Editing a nanobody against a Staphylococcus DUF1798 protein

The target was a DUF1798 domain-containing protein from Staphylococcus.

Target sequence: MTERPFQQLLADISEVESRYIAAREGQQYDFNNDIVPFVGQIDAHLTQTEQATQQFIAQRERIETLLKTLSVSCHDARTSKKQFYDQLKTIKHDIMTIMQ

Starting nanobody, numbered sequentially rather than by an antibody scheme: QVQLVESGGGLVQAGGSLRLSCAASRSDLANGWMGWYRQAPGKQRELVADITSGGITFYADSVKGRFTIARDNAKNTAYLQMNSLKPEDTAVYYCNAFLTGPTIELLWGQGTQVTVSS

Modelled complex:
């Protein structure tokens, strides 16, 4: 039950990486047609995780903070590669902790 | 249904090498993260190495410089090259992957034993 929304976030971090790789390779993103709908989708998926157990509140909050940031910054080729992947790794680690 | 099949474990002397393989029954692995975790008796499962769908790798500090994760998307396979093995590397090693797309599944292999004797 609580695992399904977090599985969706695993798919989300793969899409975030895909968009970042494409941005660094020269992909241009339209704010209204590409970025806004994607950010809205990420926000909706994060809302579905608000029923996480009390013991994982801190991990969920960190996932939310970082994933909201990356859902925007992944579209900018100037986003630091090291910072992007450090944050992506942290999100993945927290998801795996919750889904144990 | 996709399954992960691990191979390559065994008994090896300290300082030796092993190469673990994790093969999937479908090509969907190219679109998701893969990783290796390990669990020694009485301990929690710990991350050893991850590789993103884009090929970026992460390692636990305890294995950095000794282990290398790679993927071969044409064969739907991930590899863990384990060099300079130490007795503390003794554990059951599990590969892990998830599929991206309309169906999202987090998969674990059954595990392969690695035993490093001193």
């Amino acid at each position: 039950m609580t695992e399904r929304p977090f599985q969706q976030l695993l798919a989300d971090i793969s899409e975030v990486e895909s968009r970042y790789i494409a941005a660094r390779e020269g992909q241009q993103y339209d704010f209204n047609n590409d970025i806004v709908p994607f950010v809205g989708q990420i926000d909706a998926h994060l809302t579905q995780t608000e029923q996480a157990t009390q013991q994982f509140i801190a991990q969920r909050e960190r996932i939310e903070t970082l994933l909201k940031t990356l859902s925007v910054s992944c579209h900018d080729a100037r986003t630091s590669k090291k910072q992007f992947y450090d944050q992506l790794k942290t999100i993945k680690h927290d998801i795996m902790t919750i889904m144990q | 249904q996709v399954q992960l099949v691990e191979s390559g474990g065994g008994l090896v002397q300290a300082g030796g090498s092993l190469r673990l393989s994790c093969a999937a029954s479908r090509s969907d692995l190219a679109n998701g993260w893969m990783g290796w975790y390990r669990q020694a008796p009485g301990k929690q499962r710990e991350l050893v190495a991850d590789i993103t769908s884009g090929g970026i790798t992460f390692y636990a500090d305890s294995v950095k410089g000794r282990f290398t994760i790679a993927r071969d998307n044409a064969k739907n396979t991930a590899y863990l090259q384990m060099n300079s093995l130490k007795p503390e590397d003794t554990a059951v090693y599990y590969c892990n992957a998830f599929l991206t797309g309309p169906t999202i599944e987090l998969l674990w292999g059954q595990g392969t034993q690695v035993t490093v004797s001193s």

All structures and binding outcomes described here were computed predictions, not measurements.

The first step, G54S in CDR2, had a negative predicted effect, so the starting design remained the current lead. Glycine had hydrogen-bonded to target E17 through its backbone. Serine also bonded to E17, so the contacts alone did not explain the decline.

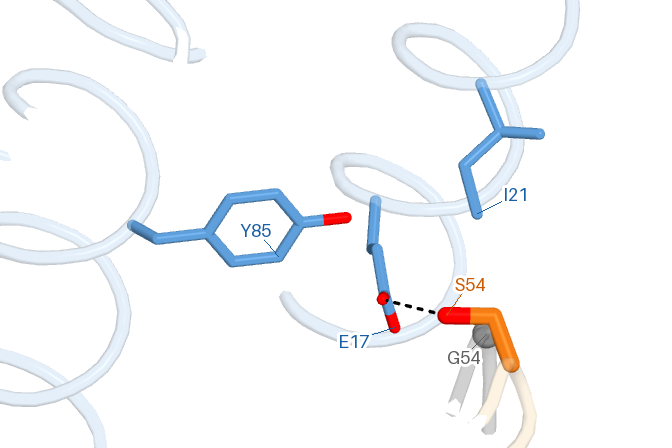
G54S, with the old side chain in gray, the new one in orange, and target E17, I21 and Y85 in blue. Throughout, dashed lines are the polar contacts of just the one model drawn; the text follows the consensus of the predictions, so the two can differ.

With G54T at the same position, predicted affinity decreased sharply. Threonine kept a hydrogen bond to target E17 and added contact with I21, yet fared worse than serine. This suggested that the loop needed glycine's small size or its unusual backbone freedom.

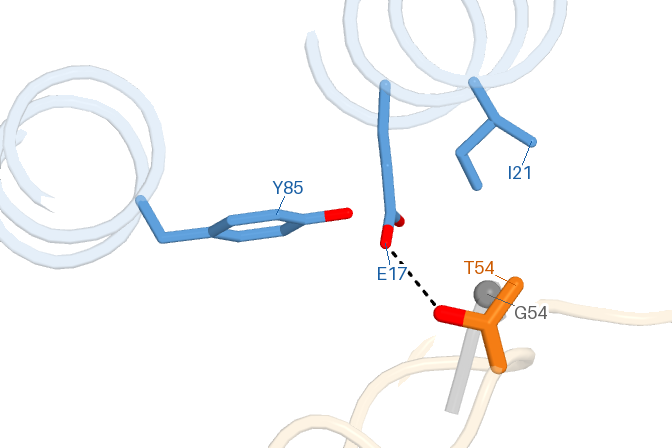
G54T beside target E17, I21 and Y85.

F58D, also in CDR2, was predicted to destabilize the complex. Phenylalanine had rested against target Y85 and K89, whereas aspartate kept K89, left Y85 and hydrogen-bonded to H93. Binder W33 traded target L88 for L10, and binder T57 gained a backbone bond to target K89, while binder Y37 and G54 lost their hydrogen bonds. The new polar contacts apparently could not replace the ring's packing.

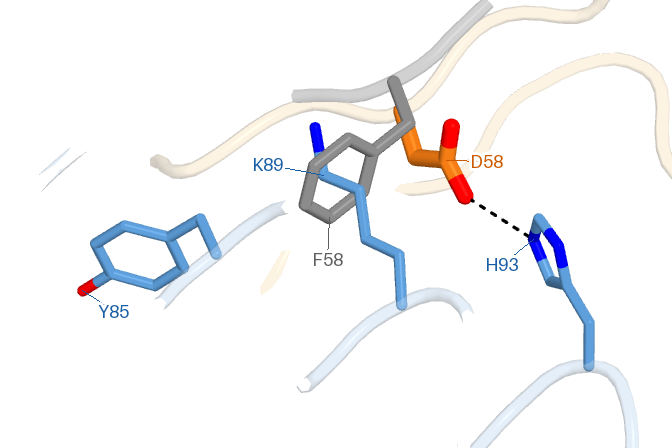
F58D with target Y85, K89 and H93.

N96R, at the base of CDR3, was expected to give a much weaker binder. Asparagine had only grazed target M96, and the variant could not be placed reliably on the target. A long, positive side chain may have been hard to accommodate near target M96 and K92.

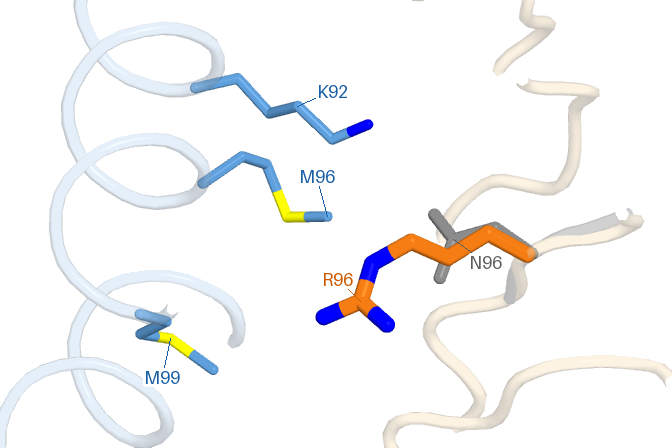
N96R laid onto the earlier design's pose, with target K92, M96 and M99.

The predicted effect of D50N in CDR2 was strongly negative. Aspartate had formed a salt bridge with target K92, and with asparagine no dependable binding arrangement emerged. Because the edit removed the charge while nearly preserving the shape, the charge pairing was probably what mattered.

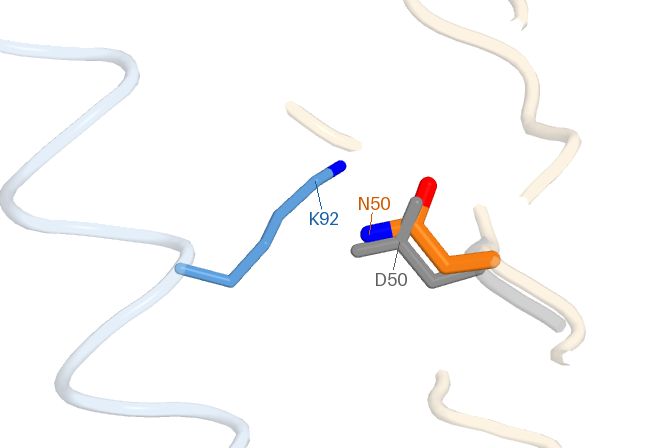
D50N superimposed on the earlier design's pose, with target K92.

F98N in CDR3 greatly decreased predicted affinity. Phenylalanine had covered target L10 and A11, while the variant's position on the target was uncertain. A small polar amide was likely a poor partner for these nonpolar side chains, which could not replace its hydrogen bonds to water.

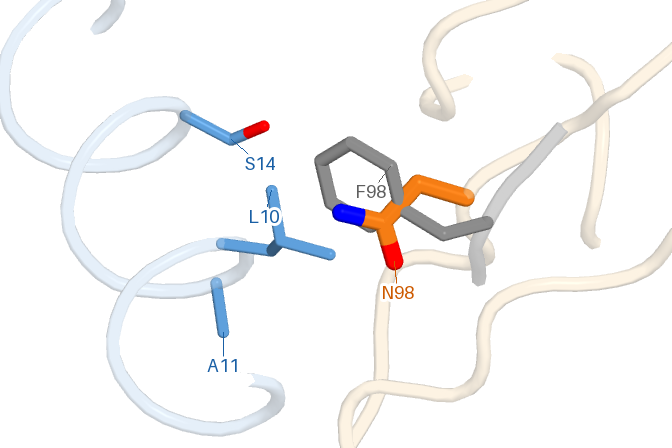
F98N laid onto the earlier design's pose, with target L10, A11 and S14.

Back in CDR2, F58Q was predicted to destabilize the complex severely, and the starting design was still the current lead. Without the ring against target Y85 and K89, no trustworthy pose was found. Since glutamine is neutral, the earlier decline with aspartate probably reflected loss of the ring rather than just added charge.

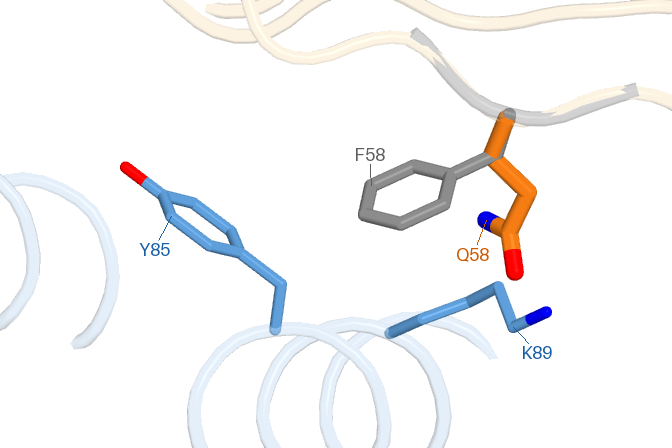
F58Q overlaid on the earlier design's pose, with target Y85 and K89.

I104P in CDR3 increased predicted affinity, and this variant became the current lead. Isoleucine had touched target Q7, Q8 and A11, while proline sat against the nonpolar pair L10 and A11. Proline restricts the backbone and may have held the loop in a suitable shape. The gain came even though binder Y37 lost its hydrogen bond to target K92 and binder T52 lost its packing against target E17.

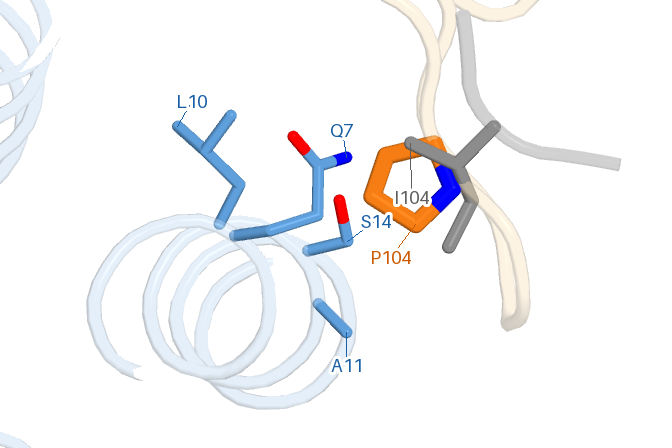
I104P with target Q7, L10, A11 and S14, the old binder laid onto the new pose.

F98L left predicted affinity about the same and was not kept. In the current lead, phenylalanine contacted target L10, I13 and K92, while leucine met L10 and A11. Binder Y37 regained its bond to target K92, and binder T52 and S53 regained contacts with target E17. A nonpolar side chain seemed sufficient here, even without a ring.

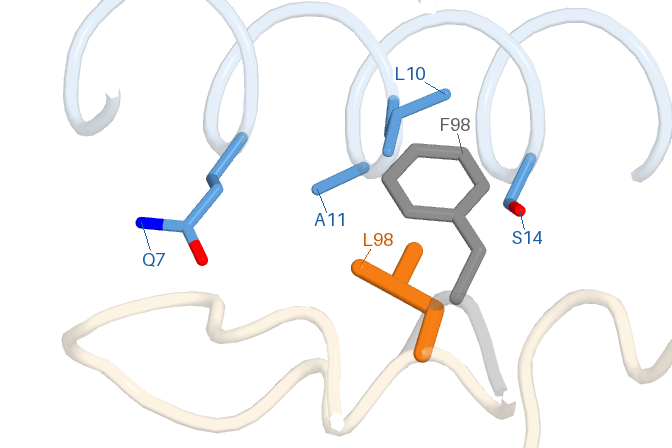
F98L with target Q7, L10, A11 and S14, the old binder laid onto the new pose.

W33H+P104E, spanning CDR1 and CDR3, had a strongly negative predicted effect. Tryptophan had hydrogen-bonded to target E17 and lain against Y85, L88, K89 and K92. The variant adopted a different pose, with histidine against target K89, T90 and H93. Glutamate formed a salt bridge with target K92 in place of proline's contacts with L10 and A11. Both edits removed nonpolar surface, and neither could be blamed alone.

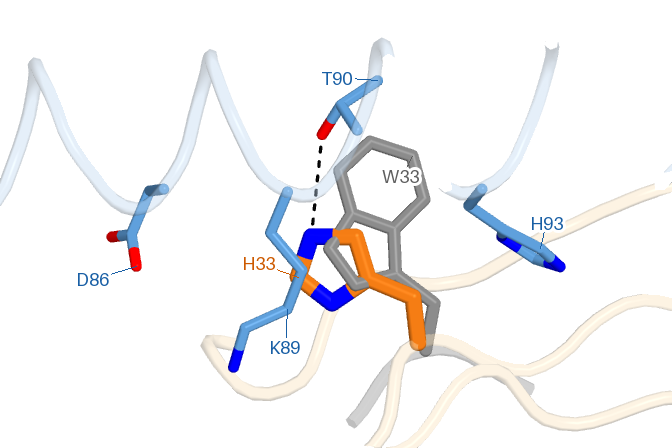
W33H with target D86, K89, T90 and H93, the old binder laid onto the new pose.

A much weaker binder was expected from F98K. The ring had packed against target L10, I13 and K92, and the lysine variant had no well-defined placement. As with asparagine, a polar group probably suited this largely hydrophobic patch poorly, and repulsion from target K92 may have added to the cost.

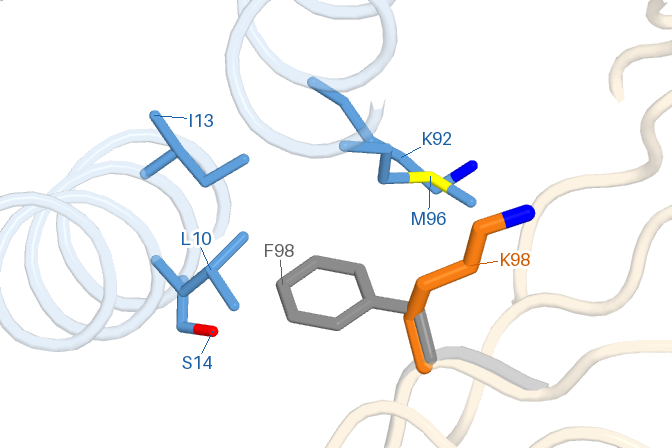
F98K laid onto the earlier design's pose, with target L10, I13, S14, K92 and M96.

S53Y+F58Y in CDR2 was predicted to destabilize the complex greatly. Serine had only brushed target E17, and its replacement found no consistent partner. At binder position 58, contact with target Y85, D86 and K89 shrank to K89 alone. Either the bulk at 53 or the extra hydroxyl at 58 could have disturbed the fit.

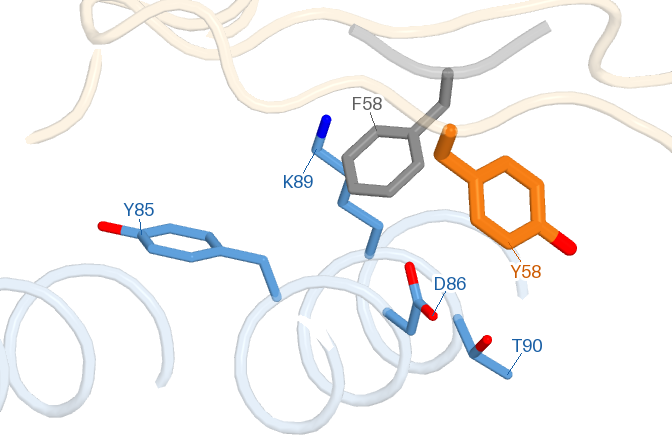
F58Y with target Y85, D86, K89 and T90.

S53A+L106N, in CDR2 and CDR3, was predicted to stabilize the complex, and both edits joined I104P in the current lead. Alanine, like serine, made only marginal contact with target E17. Asparagine kept leucine's contacts with target L10 and M96, reached M99 and added a backbone hydrogen bond to Q7. The visible changes were at binder position 106, but neither edit was tested alone, so the credit belonged to the pair.

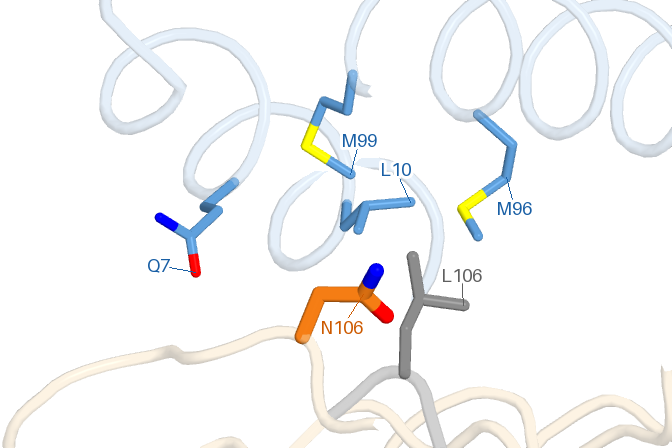
L106N with target Q7, L10, M96 and M99.

The predicted effect of I56V in CDR2 was roughly neutral, and isoleucine stayed. Both side chains leaned on target Y85, suggesting that isoleucine's extra carbon added little to this contact.

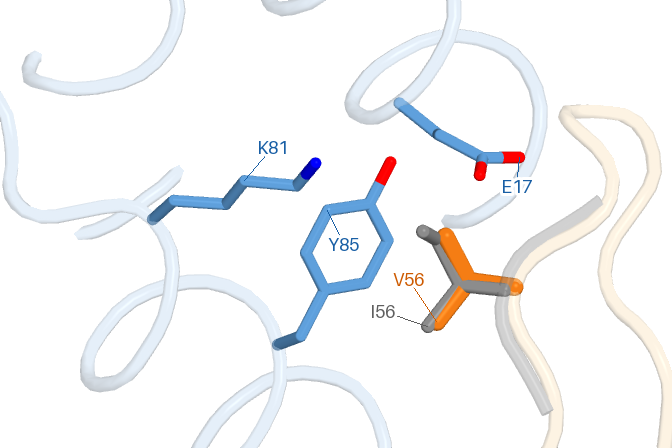
I56V with target E17, K81 and Y85.

When F58D was repeated on the current lead, predicted affinity decreased steeply. Aspartate again kept target K89 and exchanged packing on Y85 for a hydrogen bond to H93, while binder W33 again shifted from target L88 to L10. The ring thus appeared to help seat the neighboring tryptophan as well as make its own contacts.

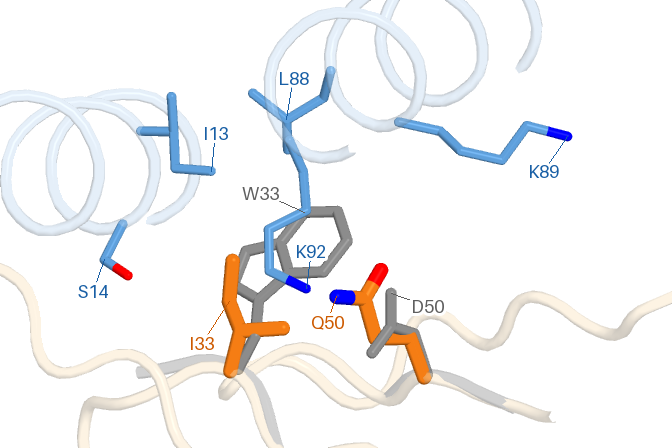
W33I+D50Q laid onto the earlier design's pose, with target I13, S14, L88, K89 and K92.



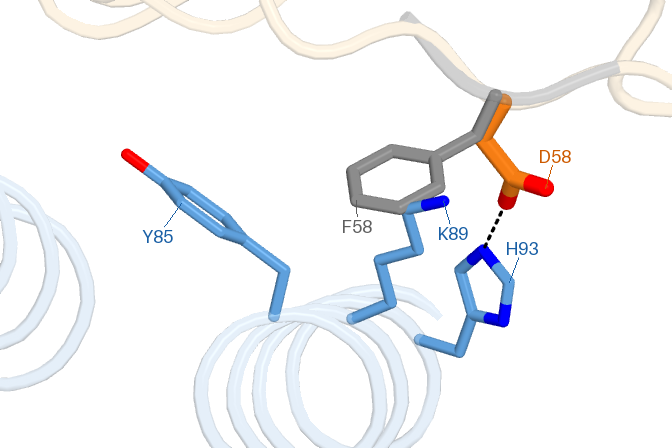
F58D beside target Y85, K89 and H93.

That repeat of F58D had been directly preceded by W33I+D50Q, made on the same current lead, which was expected to be a far weaker binder. Tryptophan had covered target I13, L88 and K92, and aspartate had paired with the charge of K92. With both replaced, the binder could not be positioned with confidence. Losing the charge had already been costly in D50N, so this step could not show how much the tryptophan mattered.

E105H in CDR3 made no appreciable difference to predicted affinity and was set aside. Both residues only skimmed target Q7. Binder N106 lost its backbone hydrogen bond to target Q7 without an evident penalty, which suggested that this bond was dispensable.

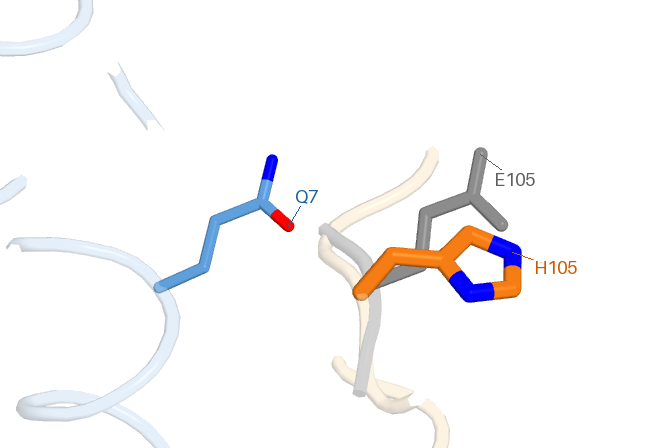
E105H with target Q7.

For W33F+F58D, the predicted effect was strongly negative. Phenylalanine at binder position 33 kept target I13 and K92 but no longer reached L88. Aspartate again left target Y85 and bonded to H93, and binder T57 gained a backbone bond to target K89. F58D alone had already caused a large decline, so the effect of the smaller ring remained unresolved.

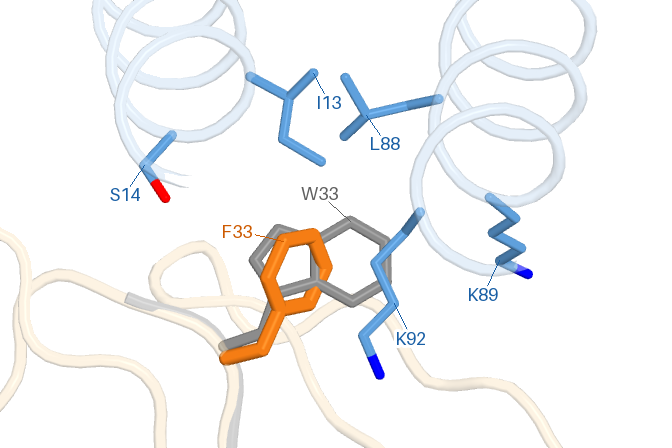
W33F with target I13, S14, L88, K89 and K92.

F98I was expected to give a stronger binder and was carried forward. Phenylalanine in the current lead had touched target Q7, L10 and A11. Isoleucine packed against L10 alone, while binder T100 gained contact with target A11. Since leucine had made little difference on an earlier lead, isoleucine's branching near the backbone may have given a better fit, beyond simply being nonpolar.

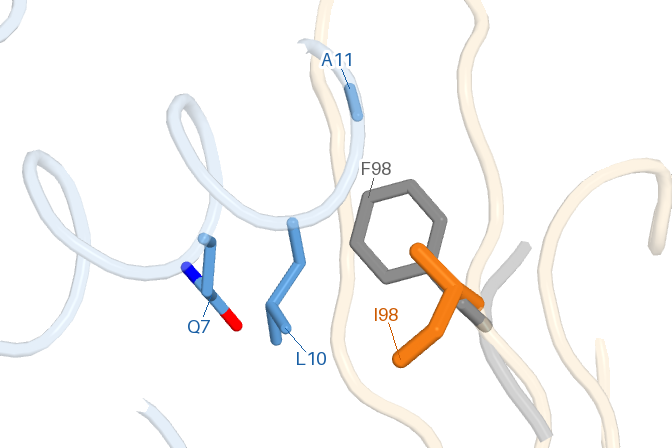
F98I with target Q7, L10 and A11.

The best design overall carried S53A+F98I+I104P+L106N. It was predicted to be a much stronger binder than the starting nanobody, and its interface was modelled with confidence.

Final sequence: QVQLVESGGGLVQAGGSLRLSCAASRSDLANGWMGWYRQAPGKQRELVADITAGGITFYADSVKGRFTIARDNAKNTAYLQMNSLKPEDTAVYYCNAILTGPTPENLWGQGTQVTVSS

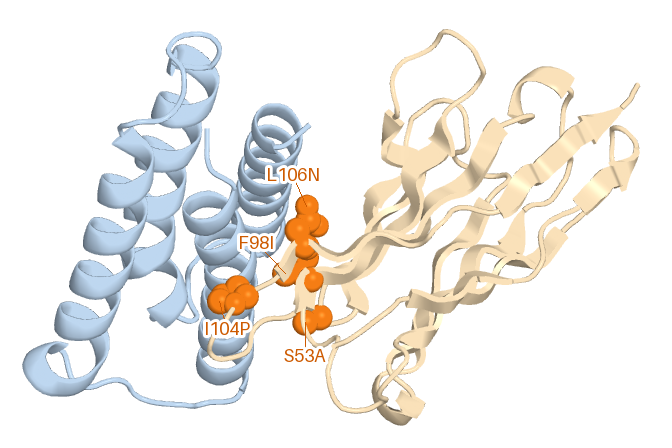
The whole final complex, with the target in pale blue, the binder in pale orange and the side chains that differ from the start as orange spheres.

Taken together, the predictions favored a binder with a negative charge at D50 facing target K92, phenylalanine at 58 against target Y85 and K89, and glycine at 54, where binder residues 52 to 54 hydrogen-bonded to target E17. Binder W33 covered target I13, L88 and K92 and seemed worth keeping, although it was never edited alone. At binder position 56, either isoleucine or valine served against target Y85.

In CDR3, the predictions favored a nonpolar residue at 98 against target L10, with isoleucine the best of those tried, and proline at 104 beside target A11. Asparagine at 106, against target L10, M96 and M99, was favored together with alanine at 53. They disfavored polar or charged replacements at binder positions 58 and 98, larger residues at 54, arginine at 96 and loss of the charge at 50.